# Mutating a minibinder against a bacterial nuclear transport factor 2 family protein

The target is a bacterial nuclear transport factor 2 family protein.

Target sequence: MSMNLPESIANYLRSKSADAPSDSSASFTPDAVVIDKGEDAQYEGRDAIRQWMTGQVAGYSVKTEVTGVVEQGEETVVTALVSGDFPGSPAEFQYRFTLRDSLIFRLVIEFVAFR

Starting minibinder: MKKHDIRIYRKGKNIYVDIDGKAFIISIDKAREVINDEELFKEVMKKIKEKFKDKVIGGTLFVVIVYAAIMILLEEYDANQ

Folding the sequences together gives this model.
Amino acid sequence: MSMNLPESIANYLRSKSADAPSDSSASFTPDAVVIDKGEDAQYEGRDAIRQWMTGQVAGYSVKTEVTGVVEQGEETVVTALVSGDFPGSPAEFQYRFTLRDSLIFRLVIEFVAFR
Amino acid sequence: MKKHDIRIYRKGKNIYVDIDGKAFIISIDKAREVINDEELFKEVMKKIKEKFKDKVIGGTLFVVIVYAAIMILLEEYDANQ
Repeated sequence: MSMNLPESIANYLRSKSADAPSDSSASFTPDAVVIDKGEDAQYEGRDAIRQWMTGQVAGYSVKTEVTGVVEQGEETVVTALVSGDFPGSPAEFQYRFTLRDSLIFRLVIEFVAFR
Repeated sequence: MKKHDIRIYRKGKNIYVDIDGKAFIISIDKAREVINDEELFKEVMKKIKEKFKDKVIGGTLFVVIVYAAIMILLEEYDANQ
């Protein structure tokens, strides 16, 4: 199965799996929206998204592995297994991306299940 | 990017969400209510986020971790009764 991903999506996911998290806000459109369903929160615009990404750092060692990629209309739906030394590991997450001009315009993050 | 020391543990009849030595405290009785009511759990998570806003901790993974930890600690508490 091919894991071909648009560069903006690949860059974002890589920034989450790096040993040191990096700023991937340039992969988003200036007016992008992130909907973080588990937090019941929404972040609008690059500045809010950058702050949200900065706040994603936890005290746990975390590894994110892409396990599936499906195109559904205009959305790219990525399934990932998130594992580490945290209670409830491993956990499955779903990331729904909508692109505009090859950049992320909308991202919805949802917890799927403990595995 | 700052690493945080996150510990979620029980001491007596209280559960502690401890981040860098500062703790949000939940009684066992409250934890039972919260784990069985999504709206109450969301309210508690908002209070946790407010208490630790200077540490910029959040995201769906953190929410899931707190939920899982509470479930585990309630099971351990019940097993020792």

All structures and binding effects here are computed estimates that only experiments could confirm.

## G58H+T60S

What happens when G58H+T60S changes the start of the binder's third helix and the loop before it? This variant is predicted to bind better and becomes the best design so far.

H58 keeps glycine's backbone hydrogen bond to target G55, adds a hydrogen bond to target Y43, and packs against Y43, W52 and G55. S60 preserves threonine's hydrogen bonds to target D36, though it loses the F93 contact. Histidine's polar ring plausibly suits this aromatic patch, but neither mutation can be credited alone.

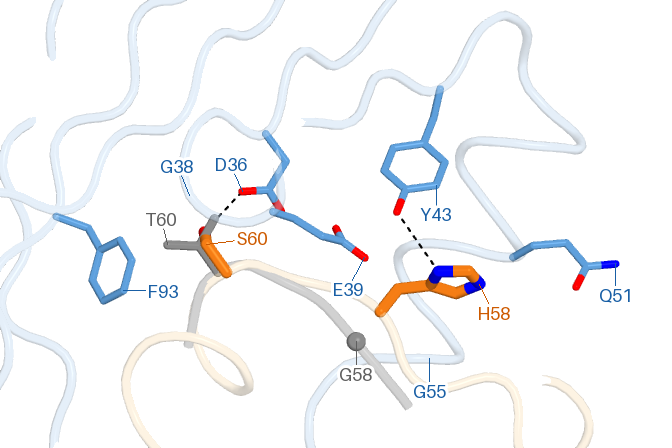
G58H+T60S near target D36, Y43 and G55, with old side chains gray, new ones orange and target residues blue. These views use one predicted model apiece and draw its polar contacts as dashes; the text follows the consensus of the predictions, so the two can differ.

## M45R

How does M45R, in the binder's second helix, fare? It ranks lower than the best design so far.

Methionine has no consistent target contact, while arginine hydrogen-bonds to the backbone of target G38. Binder S60, however, trades its packing on G38 for F93, and binder I72 leaves target P87. The new bond may not repay these shifts.

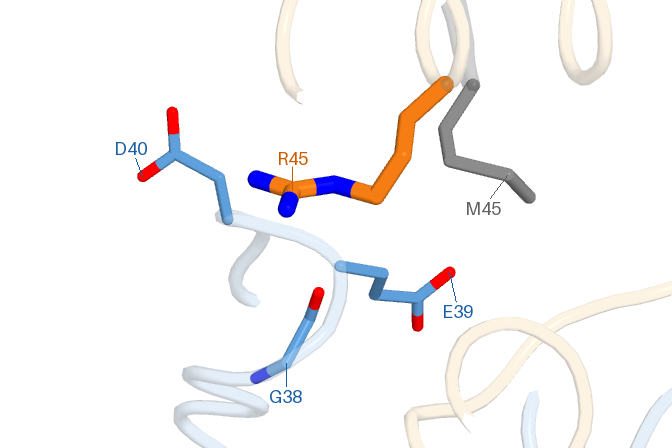
M45R beside target G38, E39 and D40.

## K49N+L61K

What does K49N+L61K do across the second and third helices? It is predicted to be strongly deleterious.

Binder K49 normally forms a salt bridge with target E39, and binder L61 sits among target V62, V82, F86 and F93. The variant has no reliable bound structure. Losing the charge pair and putting lysine into a greasy pocket could both contribute.

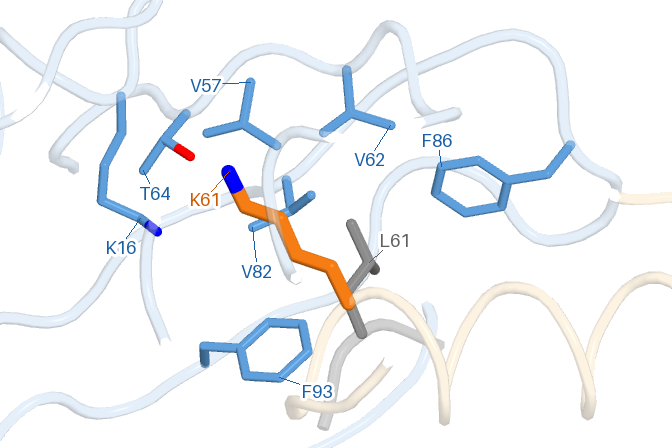
L61K among target V62, V82, F86 and F93.

## S60A+A69R

And S60A+A69R, both in the third helix? The variant ranks far lower, and its placement on the target is uncertain.

Alanine lacks the hydroxyl that binder S60 offers target D36. Arginine brings bulk and charge to where binder A69 rests on target P87. Either could be responsible.

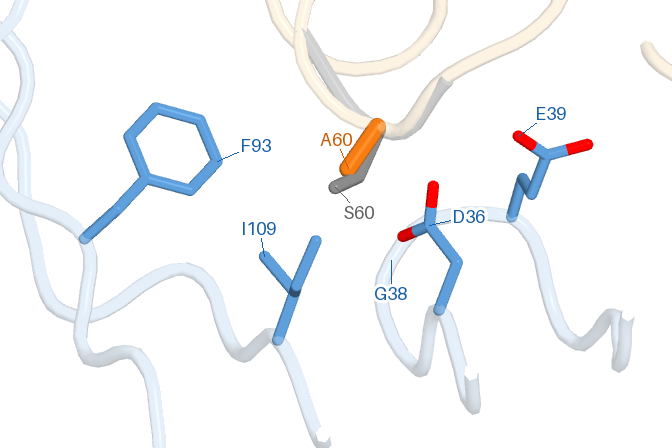
S60A near target D36, G38 and E39.

## L61Q

What is the effect of L61Q on its own? It is predicted to diminish binding sharply.

No dependable complex emerges. Glutamine is close to leucine in size, but the target's valines and phenylalanines offer its amide no side-chain hydrogen bonds, so polarity is the likely problem.

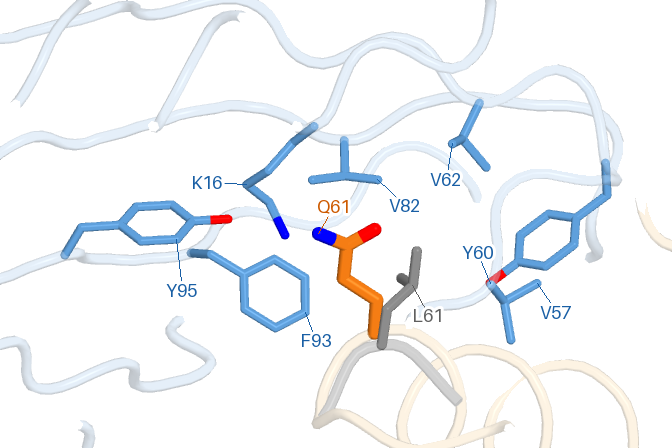
L61Q near target V62, V82 and F93.

## K46R+A68P

Where does K46R+A68P leave the design? It is predicted to bind much worse, with no well-defined binding arrangement.

Binder K46 has no lasting target contact, whereas binder A68 lies against target P87 and F114. Proline tends to distort helices, making A68P the likelier cause, although it is not tested separately.

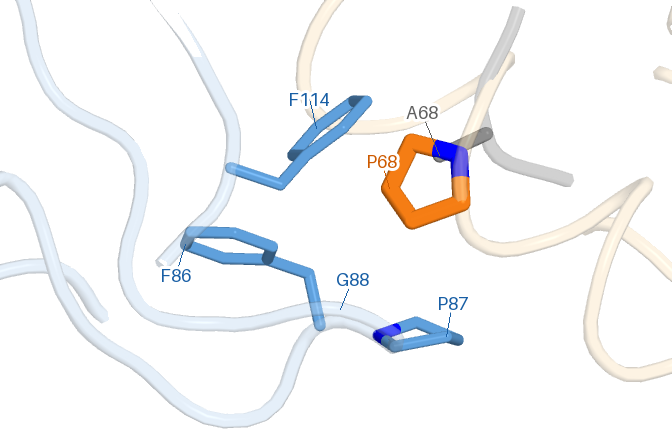
A68P near target F86, P87 and F114.

## V56R+A69V

How does the interface respond to V56R+A69V, in the binder's loop and third helix? The modelled interface deteriorates greatly.

Binder residue 56 only grazes the target with either side chain, and V69 meets target P87 just as alanine does. Elsewhere, binder I6, L61 and V64 lose packing against target Y60, V62 and F93, respectively. The extra bulk may shift the binder, but the contacts do not identify which mutation is responsible.

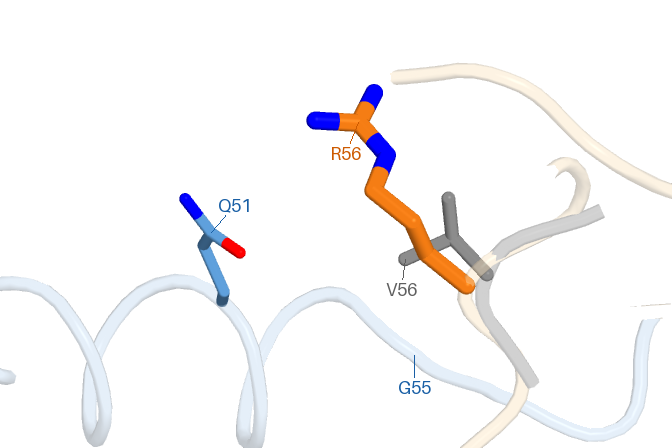
V56R near target Q51 and G55.

## L61I

What about L61I, which swaps leucine for its isomer? It ranks far lower.

Isoleucine still touches target F86 and F93, but contacts V57 in place of V62 and V82. It branches closer to the backbone than leucine and is less favorable in helices. Shape therefore seems to matter here alongside hydrophobicity.

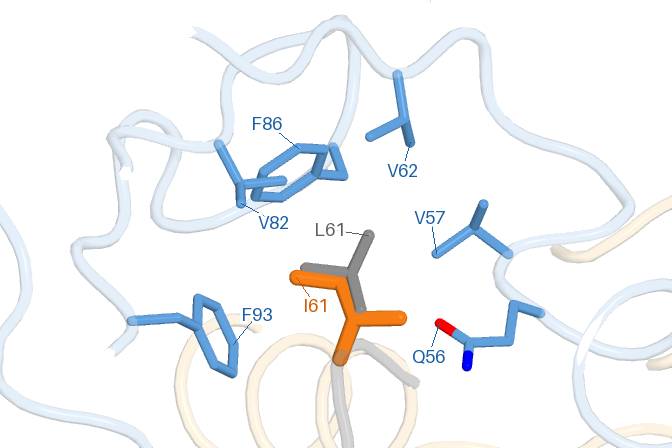
L61I among target V57, V62, V82, F86 and F93.

## H58L+V63T

What comes of H58L+V63T, in the loop and third helix? The pair is predicted to diminish binding substantially.

Leucine merely brushes target Y43, giving up histidine's hydrogen bonds and packing. Binder T63 hydrogen-bonds to target E39, where valine packs against G38 and E39, but binder G59 loses its backbone bond to E39. The neighboring S60 and L61 also lose packing, suggesting that one or both mutations unsettle this whole stretch.

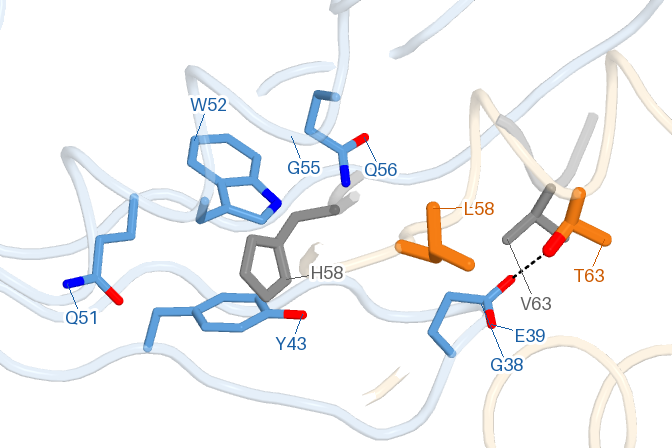
H58L+V63T near target G38, E39, Y43, W52 and G55.

## M1I+I57G

How does M1I+I57G play out at the binder's N-terminus and loop? This variant is predicted to bind worse.

Binder residue 1 moves from target T54 to P21. Binder residue 57 makes only glancing contact before and after, yet its neighbor H58 loses both its backbone bond and its packing with target G55. Glycine may loosen the loop, though M1I could also contribute.

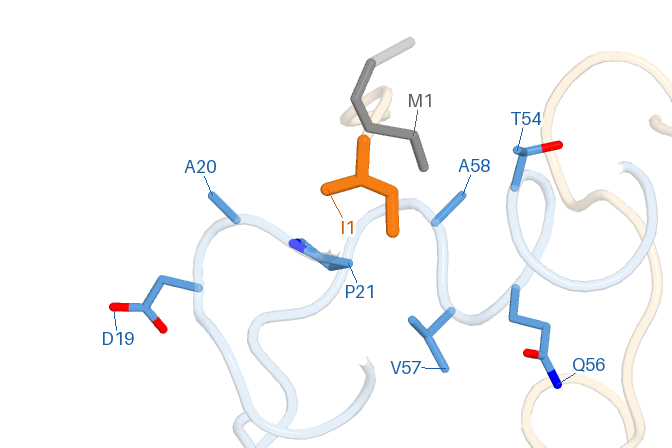
M1I near target P21 and T54.

## L61G

What follows from L61G, which removes the side chain? It is predicted to be highly deleterious, and the binder finds no convincing position.

Glycine cannot fill the space between target V62, V82, F86 and F93, and it tends to destabilize helices. Together with the other mutations here, this suggests a hydrophobic pocket closely matched to leucine.

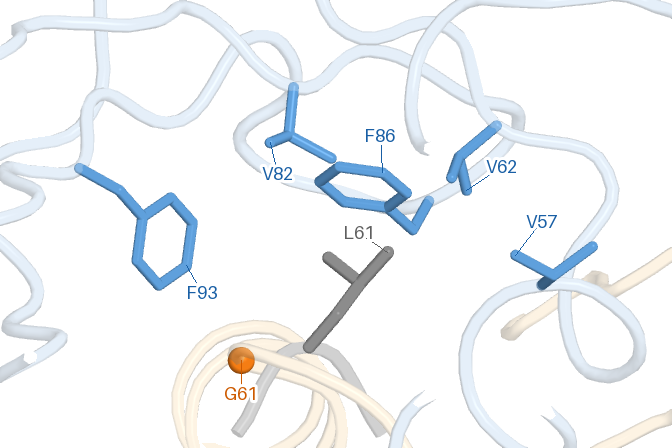
L61G facing target V62, V82, F86 and F93.

## S60L

How does S60L compare with the best design so far? It ranks much lower.

Leucine keeps the backbone bond to target D36 and extends its packing from G38 to F93, I109, E110 and F111. But the side-chain bond to D36 disappears, as does binder H58's bond to target Y43. Extra packing apparently cannot replace a small hydroxyl group beside this aspartate.

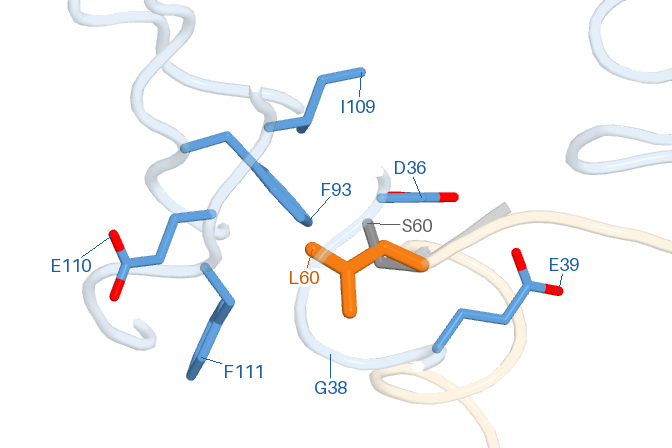
S60L among target D36, G38, F93, I109 and F111.

## K42N+G59H

What does K42N+G59H, in the second helix and the loop, produce? The variant is predicted to bind far worse, and its bound structure is unresolved.

Binder K42 makes no regular target contact, while binder G59 hydrogen-bonds to target E39 through its backbone. Histidine may crowd that close approach or restrict the turn, but K42N cannot be excluded.

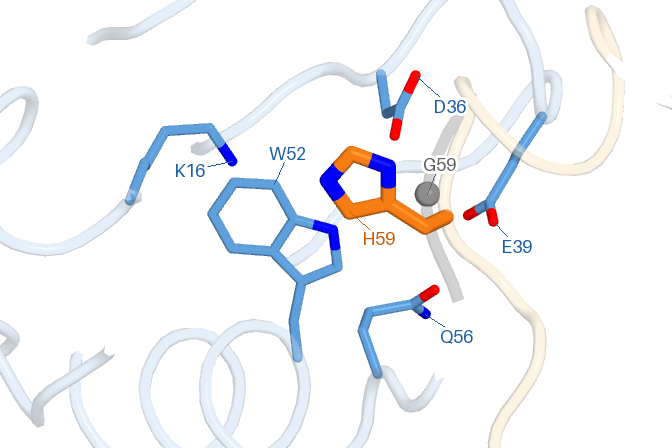
G59H near target D36, E39 and W52.

## I65A

What is the result of I65A, in the third helix? The modelled interface improves, and this variant becomes the best design so far.

Alanine retains contact with target Y60 and P87 while giving up V57 and F86. Binder L61 also loses target V62 and V82, and binder I72 leaves P87. In return, binder H4 gains a backbone hydrogen bond and packing with target A58, and binder I6 meets target G59. The smaller, helix-friendly side chain may let the N-terminal segment settle closer.

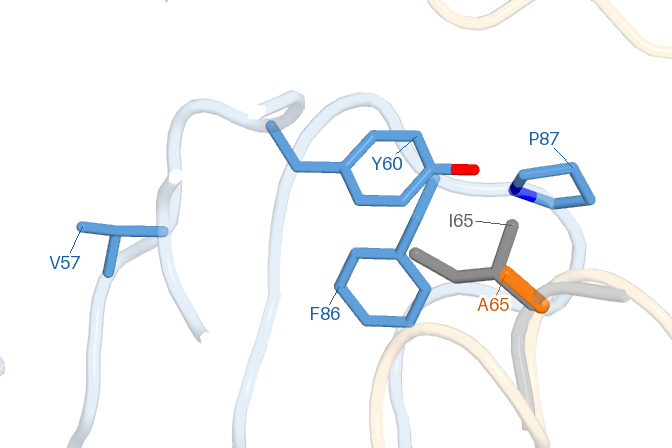
I65A near target V57, Y60, F86 and P87.

## M71R

What does M71R do further along that helix? It is predicted to be neutral, so the I65A design remains the best so far.

Neither side chain engages the target consistently, which probably explains the tolerance. Binder H4 loses its packing on target A58 at little apparent cost.

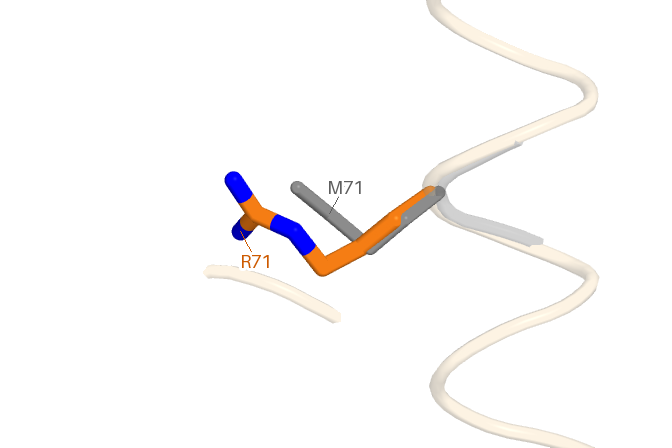
M71R, with no target residue close enough to be drawn.

## M45R+M71R

And the two arginines together, M45R+M71R? The combination ranks lower.

Binder R45 again bonds to the backbone of target G38, and R71 stays clear of the target. Binder H4 loses its hold on target A58, which binder I6 and I57 now touch. Because M71R alone is about neutral, M45R is the probable liability.

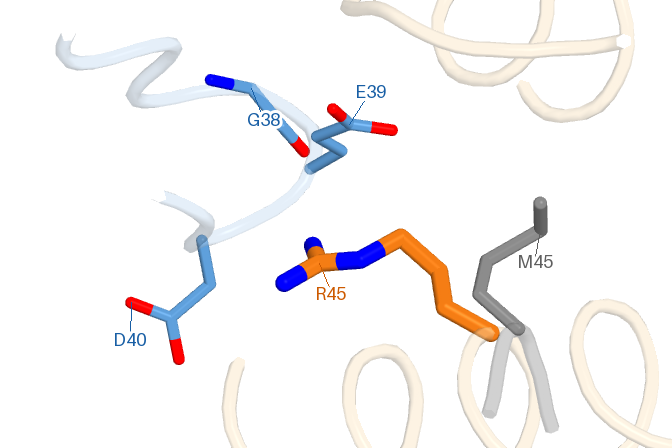
M45R next to target G38, E39 and D40.

## M45R+A68G

How does M45R+A68G fare? The modelled interface deteriorates severely.

Binder R45 bonds to and packs against target G38, while binder K49 loses its salt bridge with target E39. Binder G68 scarcely reaches target P87 and F114, although binder M71 now touches F114. The drop exceeds that of the other M45R variants, suggesting that alanine's methyl group or helix preference matters.

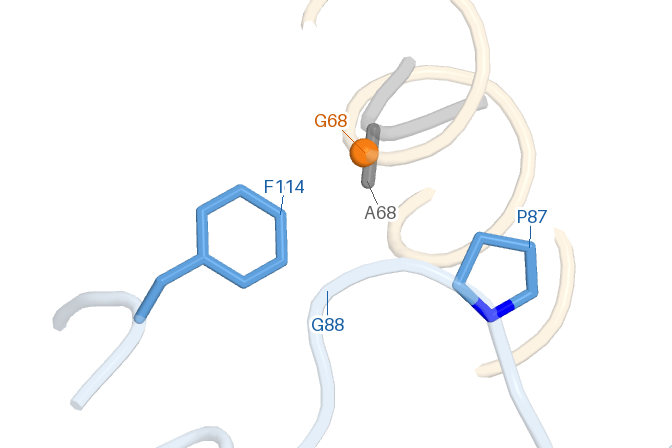
A68G near target P87, G88 and F114.

## M45R+E75K

What happens with M45R+E75K, in the second and third helices? This variant is predicted to bind worse.

Binder R45 now forms a salt bridge with target D40, while binder residue 75 has no persistent contact with either charge. Binder H4 loses target A58, and binder H58 loses its bond to target Y43, despite new packing elsewhere. As in the other M45R variants, arginine's new interaction seems to come at the expense of existing ones.

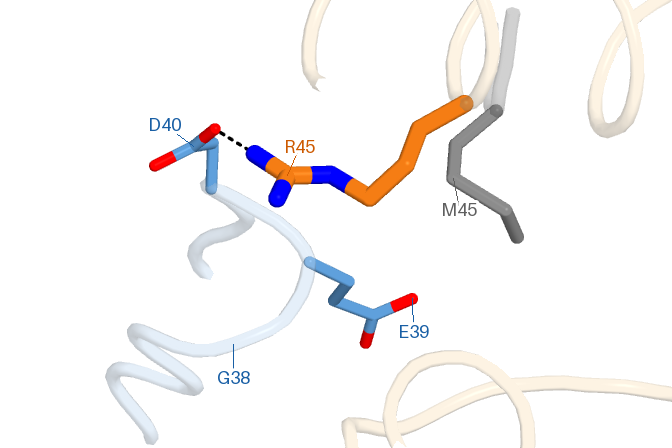
M45R alongside target G38, E39 and D40.

## The best design: G58H+T60S+I65A

The best design overall carries G58H+T60S+I65A. It is predicted to bind far better than the starting minibinder, with a confidently modelled interface.

Final sequence: MKKHDIRIYRKGKNIYVDIDGKAFIISIDKAREVINDEELFKEVMKKIKEKFKDKVIHGSLFVVAVYAAIMILLEEYDANQ

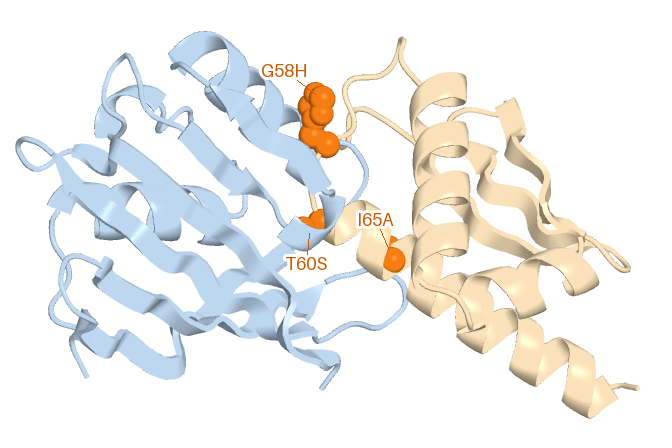
The final complex, with the target pale blue, the binder pale orange and the side chains from G58H+T60S+I65A as orange spheres.

## What this target wants from a binder

The predictions favor an interface built around the binder's third helix and the loop leading into it. In that loop, they favor histidine at 58, against target Y43, W52 and G55, and glycine at 59, whose backbone bonds to target E39. Binder position 60 does best with a small hydroxyl side chain for target D36. The evidence for 58 and 59 comes from paired mutations, so it is less certain.

Along the helix, leucine is clearly preferred at 61, against target F86 and F93, and valine at 64 supplies hydrophobic packing on target F111 and F114. Alanines at 65, 68 and 69 suit the close approach to target P87. Around this core, binder K49 pairs with target E39, and the binder's N-terminal segment lies along target A58, G59 and Y60. Binder position 71 tolerates arginine.

The predictions argue against polar, charged, β-branched or absent side chains at binder position 61, leucine at 60, and arginine at 45. More tentatively, they disfavor proline or glycine at 68 and added bulk at 59 or 69. Overall, they favor small side chains where the helix lies close to the target, and new contacts that leave the hydrogen bonds to target D36, E39 and Y43 intact.